The surface this nanobody covers on its target, a KTSC domain protein from Bacillota, runs from a strand at the N-terminus across to a neighbouring helix. The strand offers backbone groups for pairing, and the helix presents a mix of nonpolar and charged side chains. All structures here are models, and every effect on binding is a computed judgement of the interface rather than a measurement.

The target sequence is: MSWIIASSTTVARFRYHLETQILEIEFKSGTVYRYFDVPSIVYKNFVNQVDSGGSAGQYFNAHIRGCFRYARV

The starting nanobody is: QVQLVESGGGSVQPGESLRLSCQASGRIFSKDSIAWYRQAPGKQRELVARIFRSGLLEYGDSAWGRFTISRDNTRNTVYLQMTSLNVEDTAVYYCNGRPDNNVFYESEDSYWGRGTQVTVSS

Predicted structure:
Amino acid sequence: MSWIIASSTTVARFRYHLETQILEIEFKSGTVYRYFDVPSIVYKNFVNQVDSGGSAGQYFNAHIRGCFRYARV
Amino acid sequence: QVQLVESGGGSVQPGESLRLSCQASGRIFSKDSIAWYRQAPGKQRELVARIFRSGLLEYGDSAWGRFTISRDNTRNTVYLQMTSLNVEDTAVYYCNGRPDNNVFYESEDSYWGRGTQVTVSS
Repeated sequence: MSWIIASSTTVARFRYHLETQILEIEFKSGTVYRYFDVPSIVYKNFVNQVDSGGSAGQYFNAHIRGCFRYARV
Repeated sequence: QVQLVESGGGSVQPGESLRLSCQASGRIFSKDSIAWYRQAPGKQRELVARIFRSGLLEYGDSAWGRFTISRDNTRNTVYLQMTSLNVEDTAVYYCNGRPDNNVFYESEDSYWGRGTQVTVSS
């Protein structure tokens, strides 16, 4: 299990549980959310967005927020 | 066919530090994703840390807060700085390189070093 450290104004770090398809996101506020049933391709594109210099927050708002069931950790 | 050369392993006492180095023989890998894995006796190989081409960092739970991965492109070298070592860190540490940054590594152009032993004992 591993965390990716994001350099963004909204997302601090995130990790993905391939076997359970859970994406965990820690925001700069310190709040952690689990997003359920997240396809691995969504996670892959999230990492690629961040690694190519794109905004983690923009990707979250466009492709994750409101798209999956979630729970606060 | 590419071989990574790890160095800096050795025997230390609990609480001490080591710095591991990883360099490809005859290859410039500044645009590759480079990771450190470790394998302790009787355990599965686990990710310790990864540095992506862009400098994006990933840390496994065992490394969190104690280990730092870094890249020096002028020396074509990736480092793992390990601090606050304990006996559970005893393992062979392997460097792994991938020519792309795809988090899905199913199509494997990845390459591995022979590993360097780290032993932590009193």

Residues are numbered sequentially along each chain, not by an antibody scheme. In the starting model, CDR2 lies along the target's strand, with binder L57 and Y59 pairing through their backbones with target I5 and W3. Binder F52, S54 and L56 gather around target D51 on the helix. From the framework, D61 meets target M1 and R15, while W64 rests against target W3, I5 and R13. CDR3 reaches the helix through N101, V103 and F104. This design is the initial reference, and each variant is built from the best design so far and compared with it. All substitutions are in the binder.

V103E, in CDR3, has a negative predicted effect. The valine sits against target Y43 and V47, whereas the glutamate only grazes target K44. Binder S54 gains a backbone hydrogen bond to target D51, but the likely cost is that nonpolar contact is surrendered for a charge that finds no firm partner in this pose.

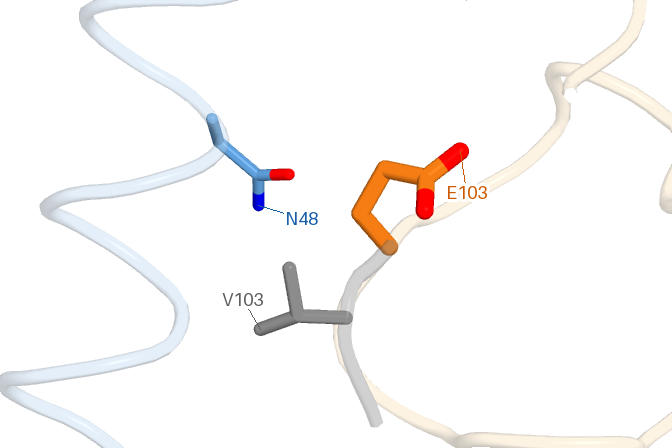
V103E near target N48, with the old binder laid onto the new pose; in close-ups the old side chain is gray, the new one orange and target residues blue. Here and below, any dashes link polar atoms that lie close in one sampled model; only those that persist from model to model count as bonds in the text.

For F52L, in CDR2, the predicted effect is strongly negative. The phenylalanine lies against target V47 and D51, and with leucine the binder can no longer be placed reliably. Both residues are hydrophobic, so the flat ring may provide a fit against the helix that a branched chain does not.

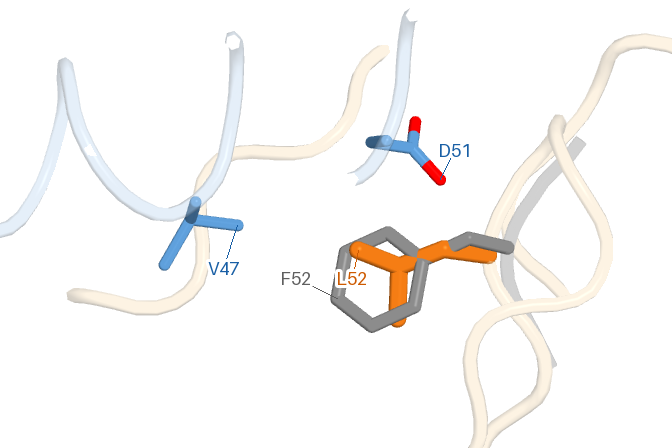
F52L beside target V47 and D51.

V103Y is predicted to be about neutral. The tyrosine keeps contact with target V47 and lets go of Y43. There seems to be room for a ring here, though it brings no advantage, and the valine stays.

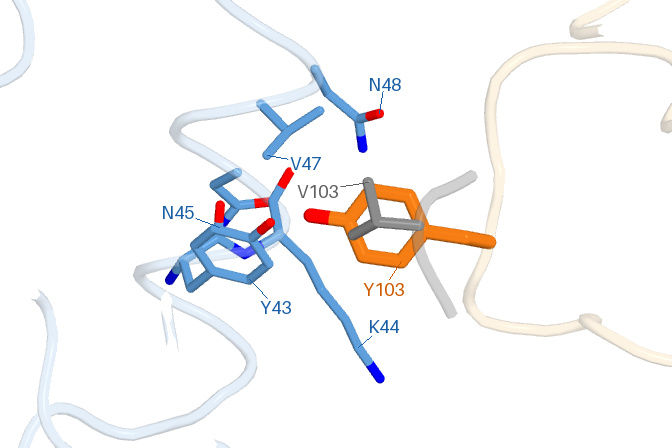
V103Y among target Y43, K44, N45, V47 and N48.

Together, F52I/S54H/L56P/N101S have a large negative predicted effect. All of the original residues touch target D51: F52 and L56 by packing, S54 and N101 through hydrogen bonds. With so much of its surroundings altered at once, no dependable binding pose emerges, and the loss cannot be assigned to any one substitution.

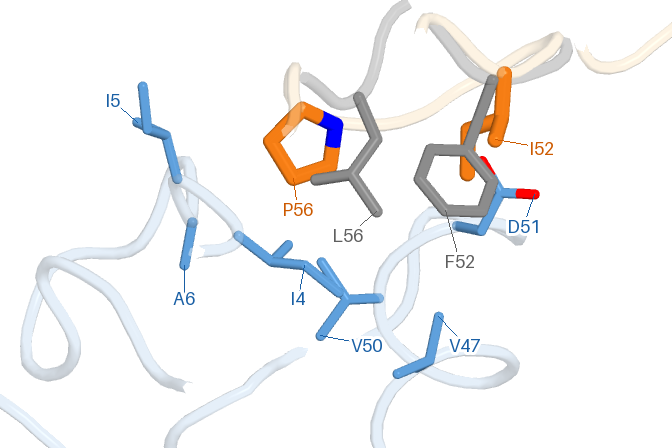
L56P and F52I near target I4, V47, V50 and D51, with the variant laid onto the earlier design's pose.

The predicted effect of L57I is sharply negative. This CDR2 leucine meets the target through a backbone hydrogen bond with I5, which isoleucine could in principle also make, yet the modelled complex becomes uncertain. The contacts do not explain this. One possibility is that the side chain helps hold the binder's own strand in shape.

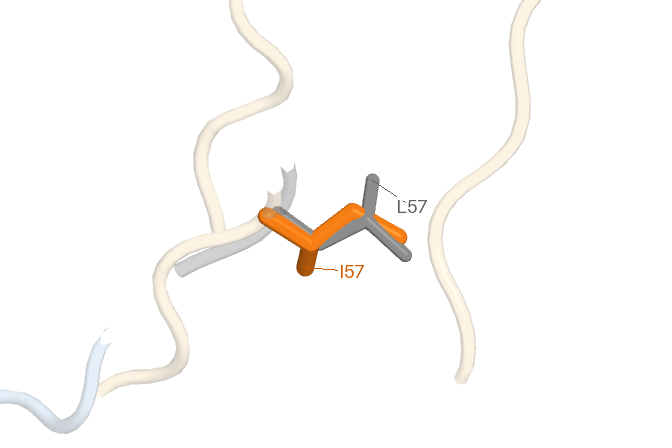
L57I, with no target residue close enough to be drawn.

N102W, in CDR3, leaves predicted binding essentially unchanged. The asparagine just brushes target K44, while the tryptophan settles against it. An indole can lie well along a lysine's aliphatic stem, but this added contact appears to be worth little, and it is not kept.

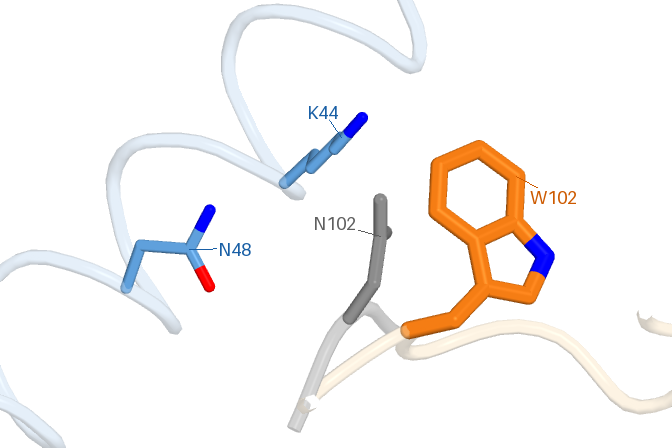
N102W next to target K44 and N48.

With Y59V, in CDR2, the predicted effect is positive. The backbone hydrogen bond to target W3 survives, the tyrosine's contact with target I5 goes, and binder F52 now also reaches target I4. Valine suits a strand, and removing the ring may let CDR2 seat more closely. This variant becomes the reference.

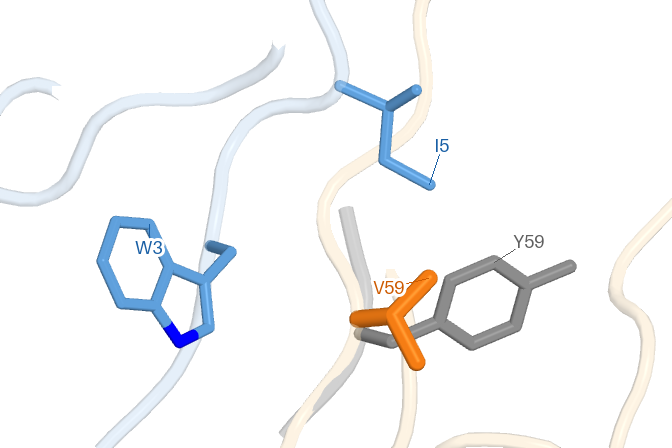
Y59V alongside target W3 and I5.

L57F has a strongly negative predicted effect. In place of the leucine's backbone pairing with target I5, there is no trustworthy arrangement of the two chains. Again the contacts give no reason, but since both a β-branched and an aromatic replacement fare badly, the position seems to need leucine's particular shape.

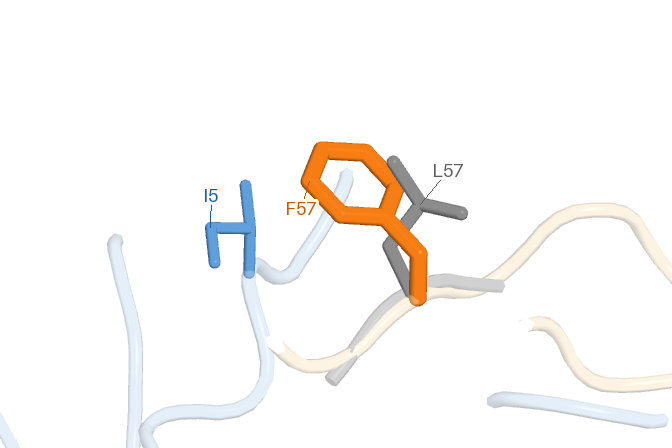
L57F near target I5.

S54H, in CDR2, has a large positive predicted effect. The serine hydrogen-bonds to both the side chain and the backbone of target D51. The histidine gives up those side-chain bonds but still lies against D51 and binds it through its own backbone, and the backbones of binder G55 and L56 now join in. The gain plausibly comes from the loop cupping the aspartate, as backbone amides are good partners for a carboxylate. Binder D61 loses its salt bridge to target R15, evidently an affordable loss. The reference now carries S54H/Y59V.

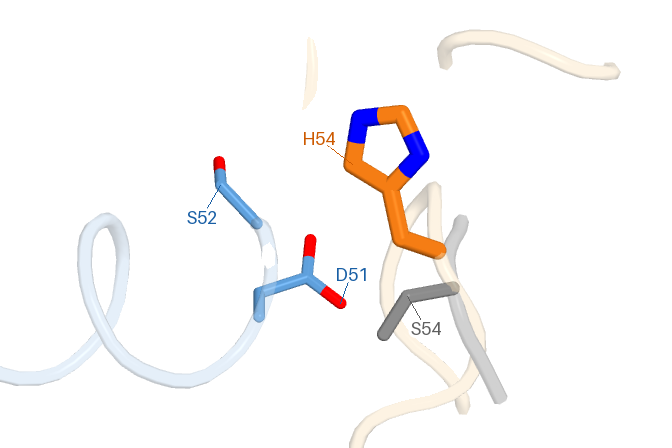
S54H beside target D51 and S52.

For L56D/N101E/V103I/F104Y, the predicted effect is heavily negative. Residue 56 keeps target V50 and gains a hydrogen bond to S7, but loses I4 and D51. Residue 101 goes from bonding with target D51 to scarcely reaching it, and residue 103 moves from target Y43, K44 and V47 to N48. The new tyrosine has no stable contact, where F104 touched target Y16, L18, S40 and Y43. Binder H54 shifts toward target S52 and G53, and both it and G55 release D51, although the D61 salt bridge returns. Placing new carboxylates near the target's aspartate may be repulsive, but the substitutions cannot be judged separately.

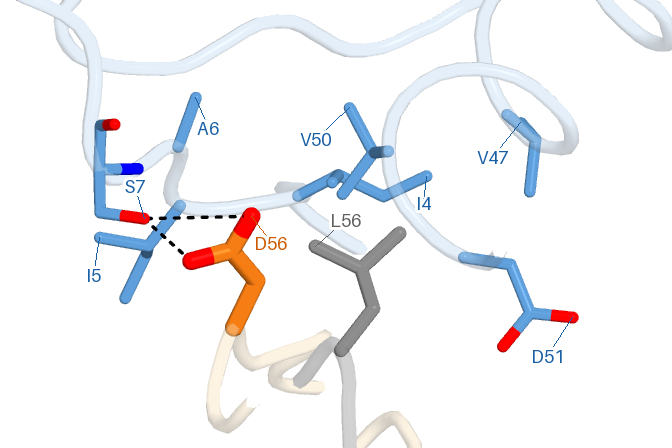
L56D among target I4, I5, A6, S7, V47, V50 and D51.

L56I, in CDR2, comes out negative in the prediction. Isoleucine retains the contacts with target V50 and D51, including the backbone hydrogen bond, but loses I4. Leucine spans the gap between the target's strand and helix, and branching closer to the backbone apparently leaves the strand side uncovered.

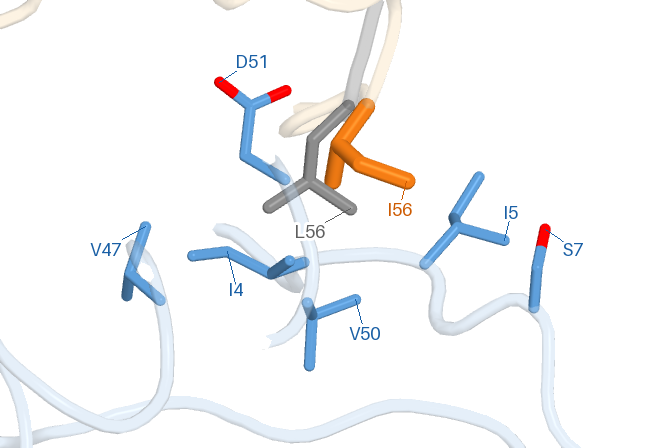
L56I with target I4, I5, S7, V47, V50 and D51.

The predicted effect of E58V, also in CDR2, is strongly negative. The glutamate hydrogen-bonds to target S2 and lies along S2, W3 and I4, while the valine variant has no well-defined docked position. A long side chain with a polar tip can both cover the strand and bond to the serine, and valine probably does neither well.

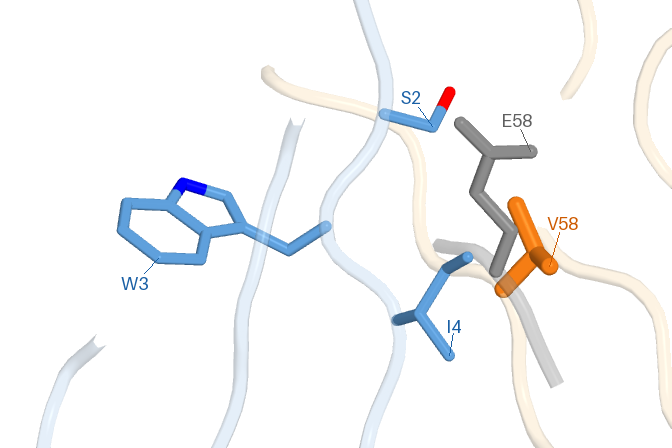
E58V against target S2, W3 and I4.

L56F likewise has a large negative predicted effect. The leucine fits among target I4, V50 and D51, but with phenylalanine the model cannot settle on a complex. The ring may be too broad and rigid for that space.

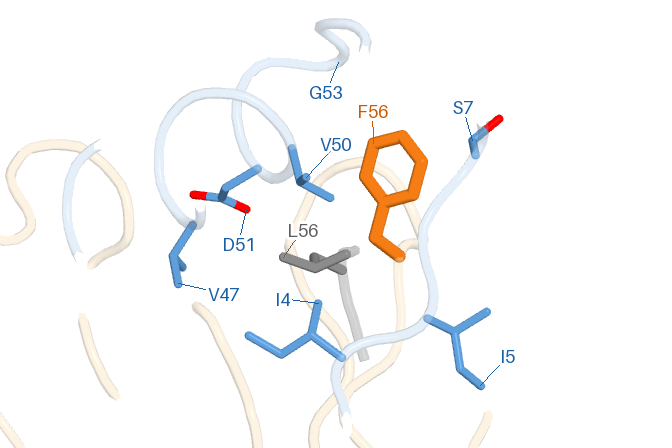
L56F surrounded by target I4, I5, S7, V47, V50, D51 and G53.

With L56Y, the predicted effect is again strongly negative. No credible pose replaces the leucine's fit between target I4 and V50. Adding a hydroxyl does not rescue the ring, which supports the idea that shape is limiting here.

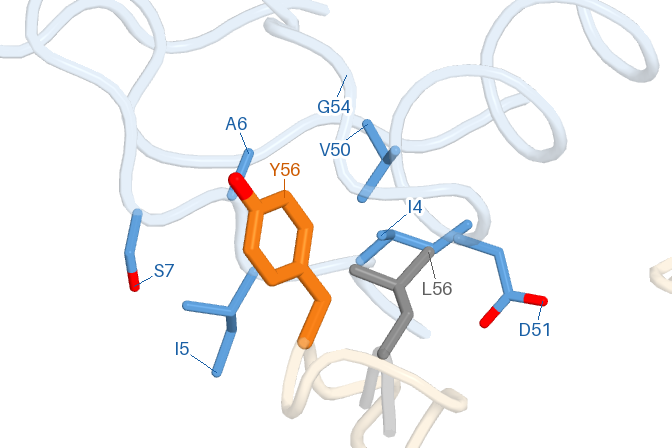
L56Y near target I4, I5, A6, S7, V50, D51 and G54.

D32Y/E58Q/V59M/V103E has a positive predicted effect. Residue 32, in CDR1, makes no lasting target contact before or after. Q58 keeps the hydrogen bond to target S2 and the contacts with S2 and I4, though not W3. M59 preserves backbone pairing with target W3 but lacks the I5 contact that the valine makes in the reference. E103 leaves target K44 and V47, while staying against Y43 and hydrogen-bonding to it. Elsewhere, binder H54 gains a side-chain hydrogen bond to target D51, N101 gains one to target N48, and F104 loses target S40.

These new polar contacts may account for the improvement, though no single substitution can be credited. V103E was unfavourable alone in the starting design, so it may benefit from having a partner here, or simply be carried by the others. All of these substitutions join S54H in the new reference.

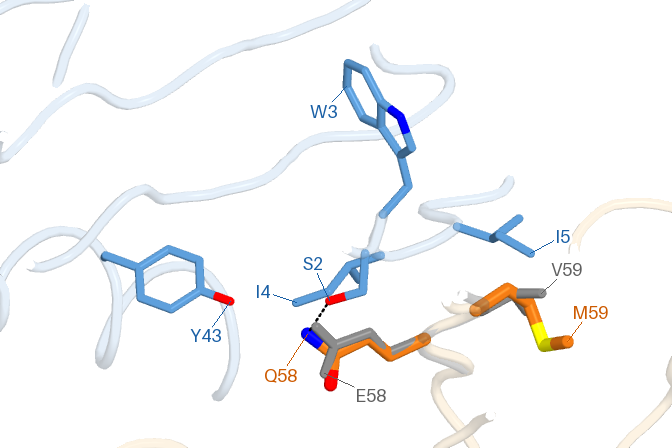
E58Q and V59M with target S2, W3, I4, I5 and Y43.

For L56P on its own, the predicted effect is markedly negative. Proline still touches target V50 and D51 but loses I4, and, having no amide hydrogen, cannot donate the backbone bond to D51. Binder G55 loses its bond to D51 too, and E103 no longer rests against target Y43. New contacts from binder R53 (a salt bridge to target D51), H54 (to the D51 backbone) and N101 (with target V47) do not compensate. The leucine's reach and the loop's backbone bonds seem to matter more.

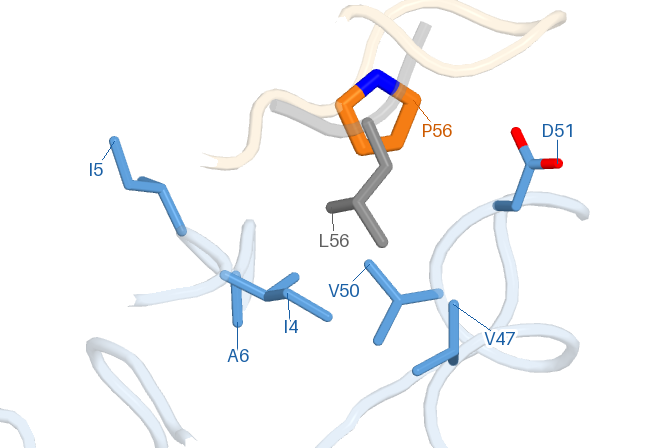
L56P among target I4, I5, A6, V47, V50 and D51.

F52L/G55P/L57I/M59Q produces a large negative predicted effect. In the reference, F52 covers target I4, V47 and D51, G55 bonds to D51, and L57 and M59 pair with the target's strand. The variant yields no reliable complex. F52L and L57I were each damaging alone, and proline removes the amide hydrogen at 55, so little can be learned about M59Q.

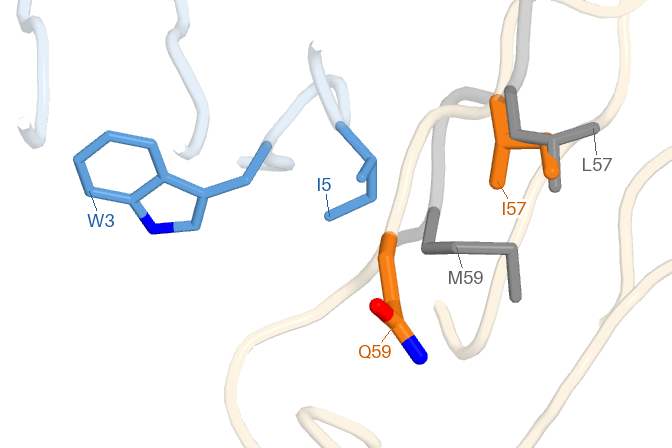
M59Q and L57I near target W3 and I5.

F52S has a negative predicted effect. The serine trades the ring's contacts with target I4, V47 and D51 for a hydrogen bond to D51. Binder L57 gains contact with target I5, but R53 and H54 lose their hydrogen bonds to D51, which suggests that the ring also helps position the loop. Serine's own bond may explain why a pose survives here when it did not with leucine, although the backgrounds differ.

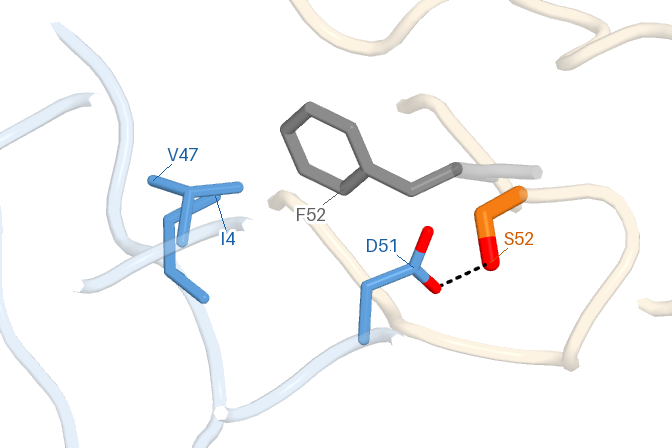
F52S beside target I4, V47 and D51.

The best design overall carries D32Y/S54H/E58Q/Y59M/V103E relative to the start. Its predicted binding is much improved, and its interface is modelled with confidence.

Its sequence is: QVQLVESGGGSVQPGESLRLSCQASGRIFSKYSIAWYRQAPGKQRELVARIFRHGLLQMGDSAWGRFTISRDNTRNTVYLQMTSLNVEDTAVYYCNGRPDNNEFYESEDSYWGRGTQVTVSS

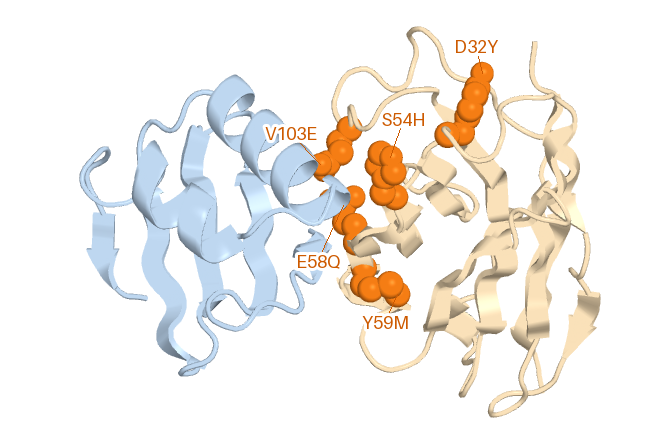
The whole final complex, with the target pale blue, the binder pale orange and side chains that differ from the start as orange spheres.

On this target, the predictions favor a binder that wraps D51 while pairing with the N-terminal strand. The backbone of binder residues 53 to 56 bonds to the aspartate, with histidine preferred over serine at 54 and N101 bonding to target N48 and D51. Phenylalanine at 52 and leucine at 56 supply the nonpolar fit over target I4, V47 and V50. Along the strand, the favored pattern is leucine at 57, a long polar side chain such as glutamine or glutamate at 58 to reach target S2, and valine or methionine in place of tyrosine at 59.

Binder D61 and W64 extend the modelled interface over target M1, W3, I5 and R13, and F104 covers target Y16, L18 and Y43, though none of these is tested alone. Positions 102 and 103 accept aromatic side chains without predicted gain, and glutamate at 103 appears acceptable where it can bond to target Y43. The predictions argue against losing the ring at 52, placing rings, proline or isoleucine at 56, shortening 58 to valine, and probably adding acidic groups near target D51. Even conservative hydrophobic swaps at 52, 56 and 57 are expected to weaken binding.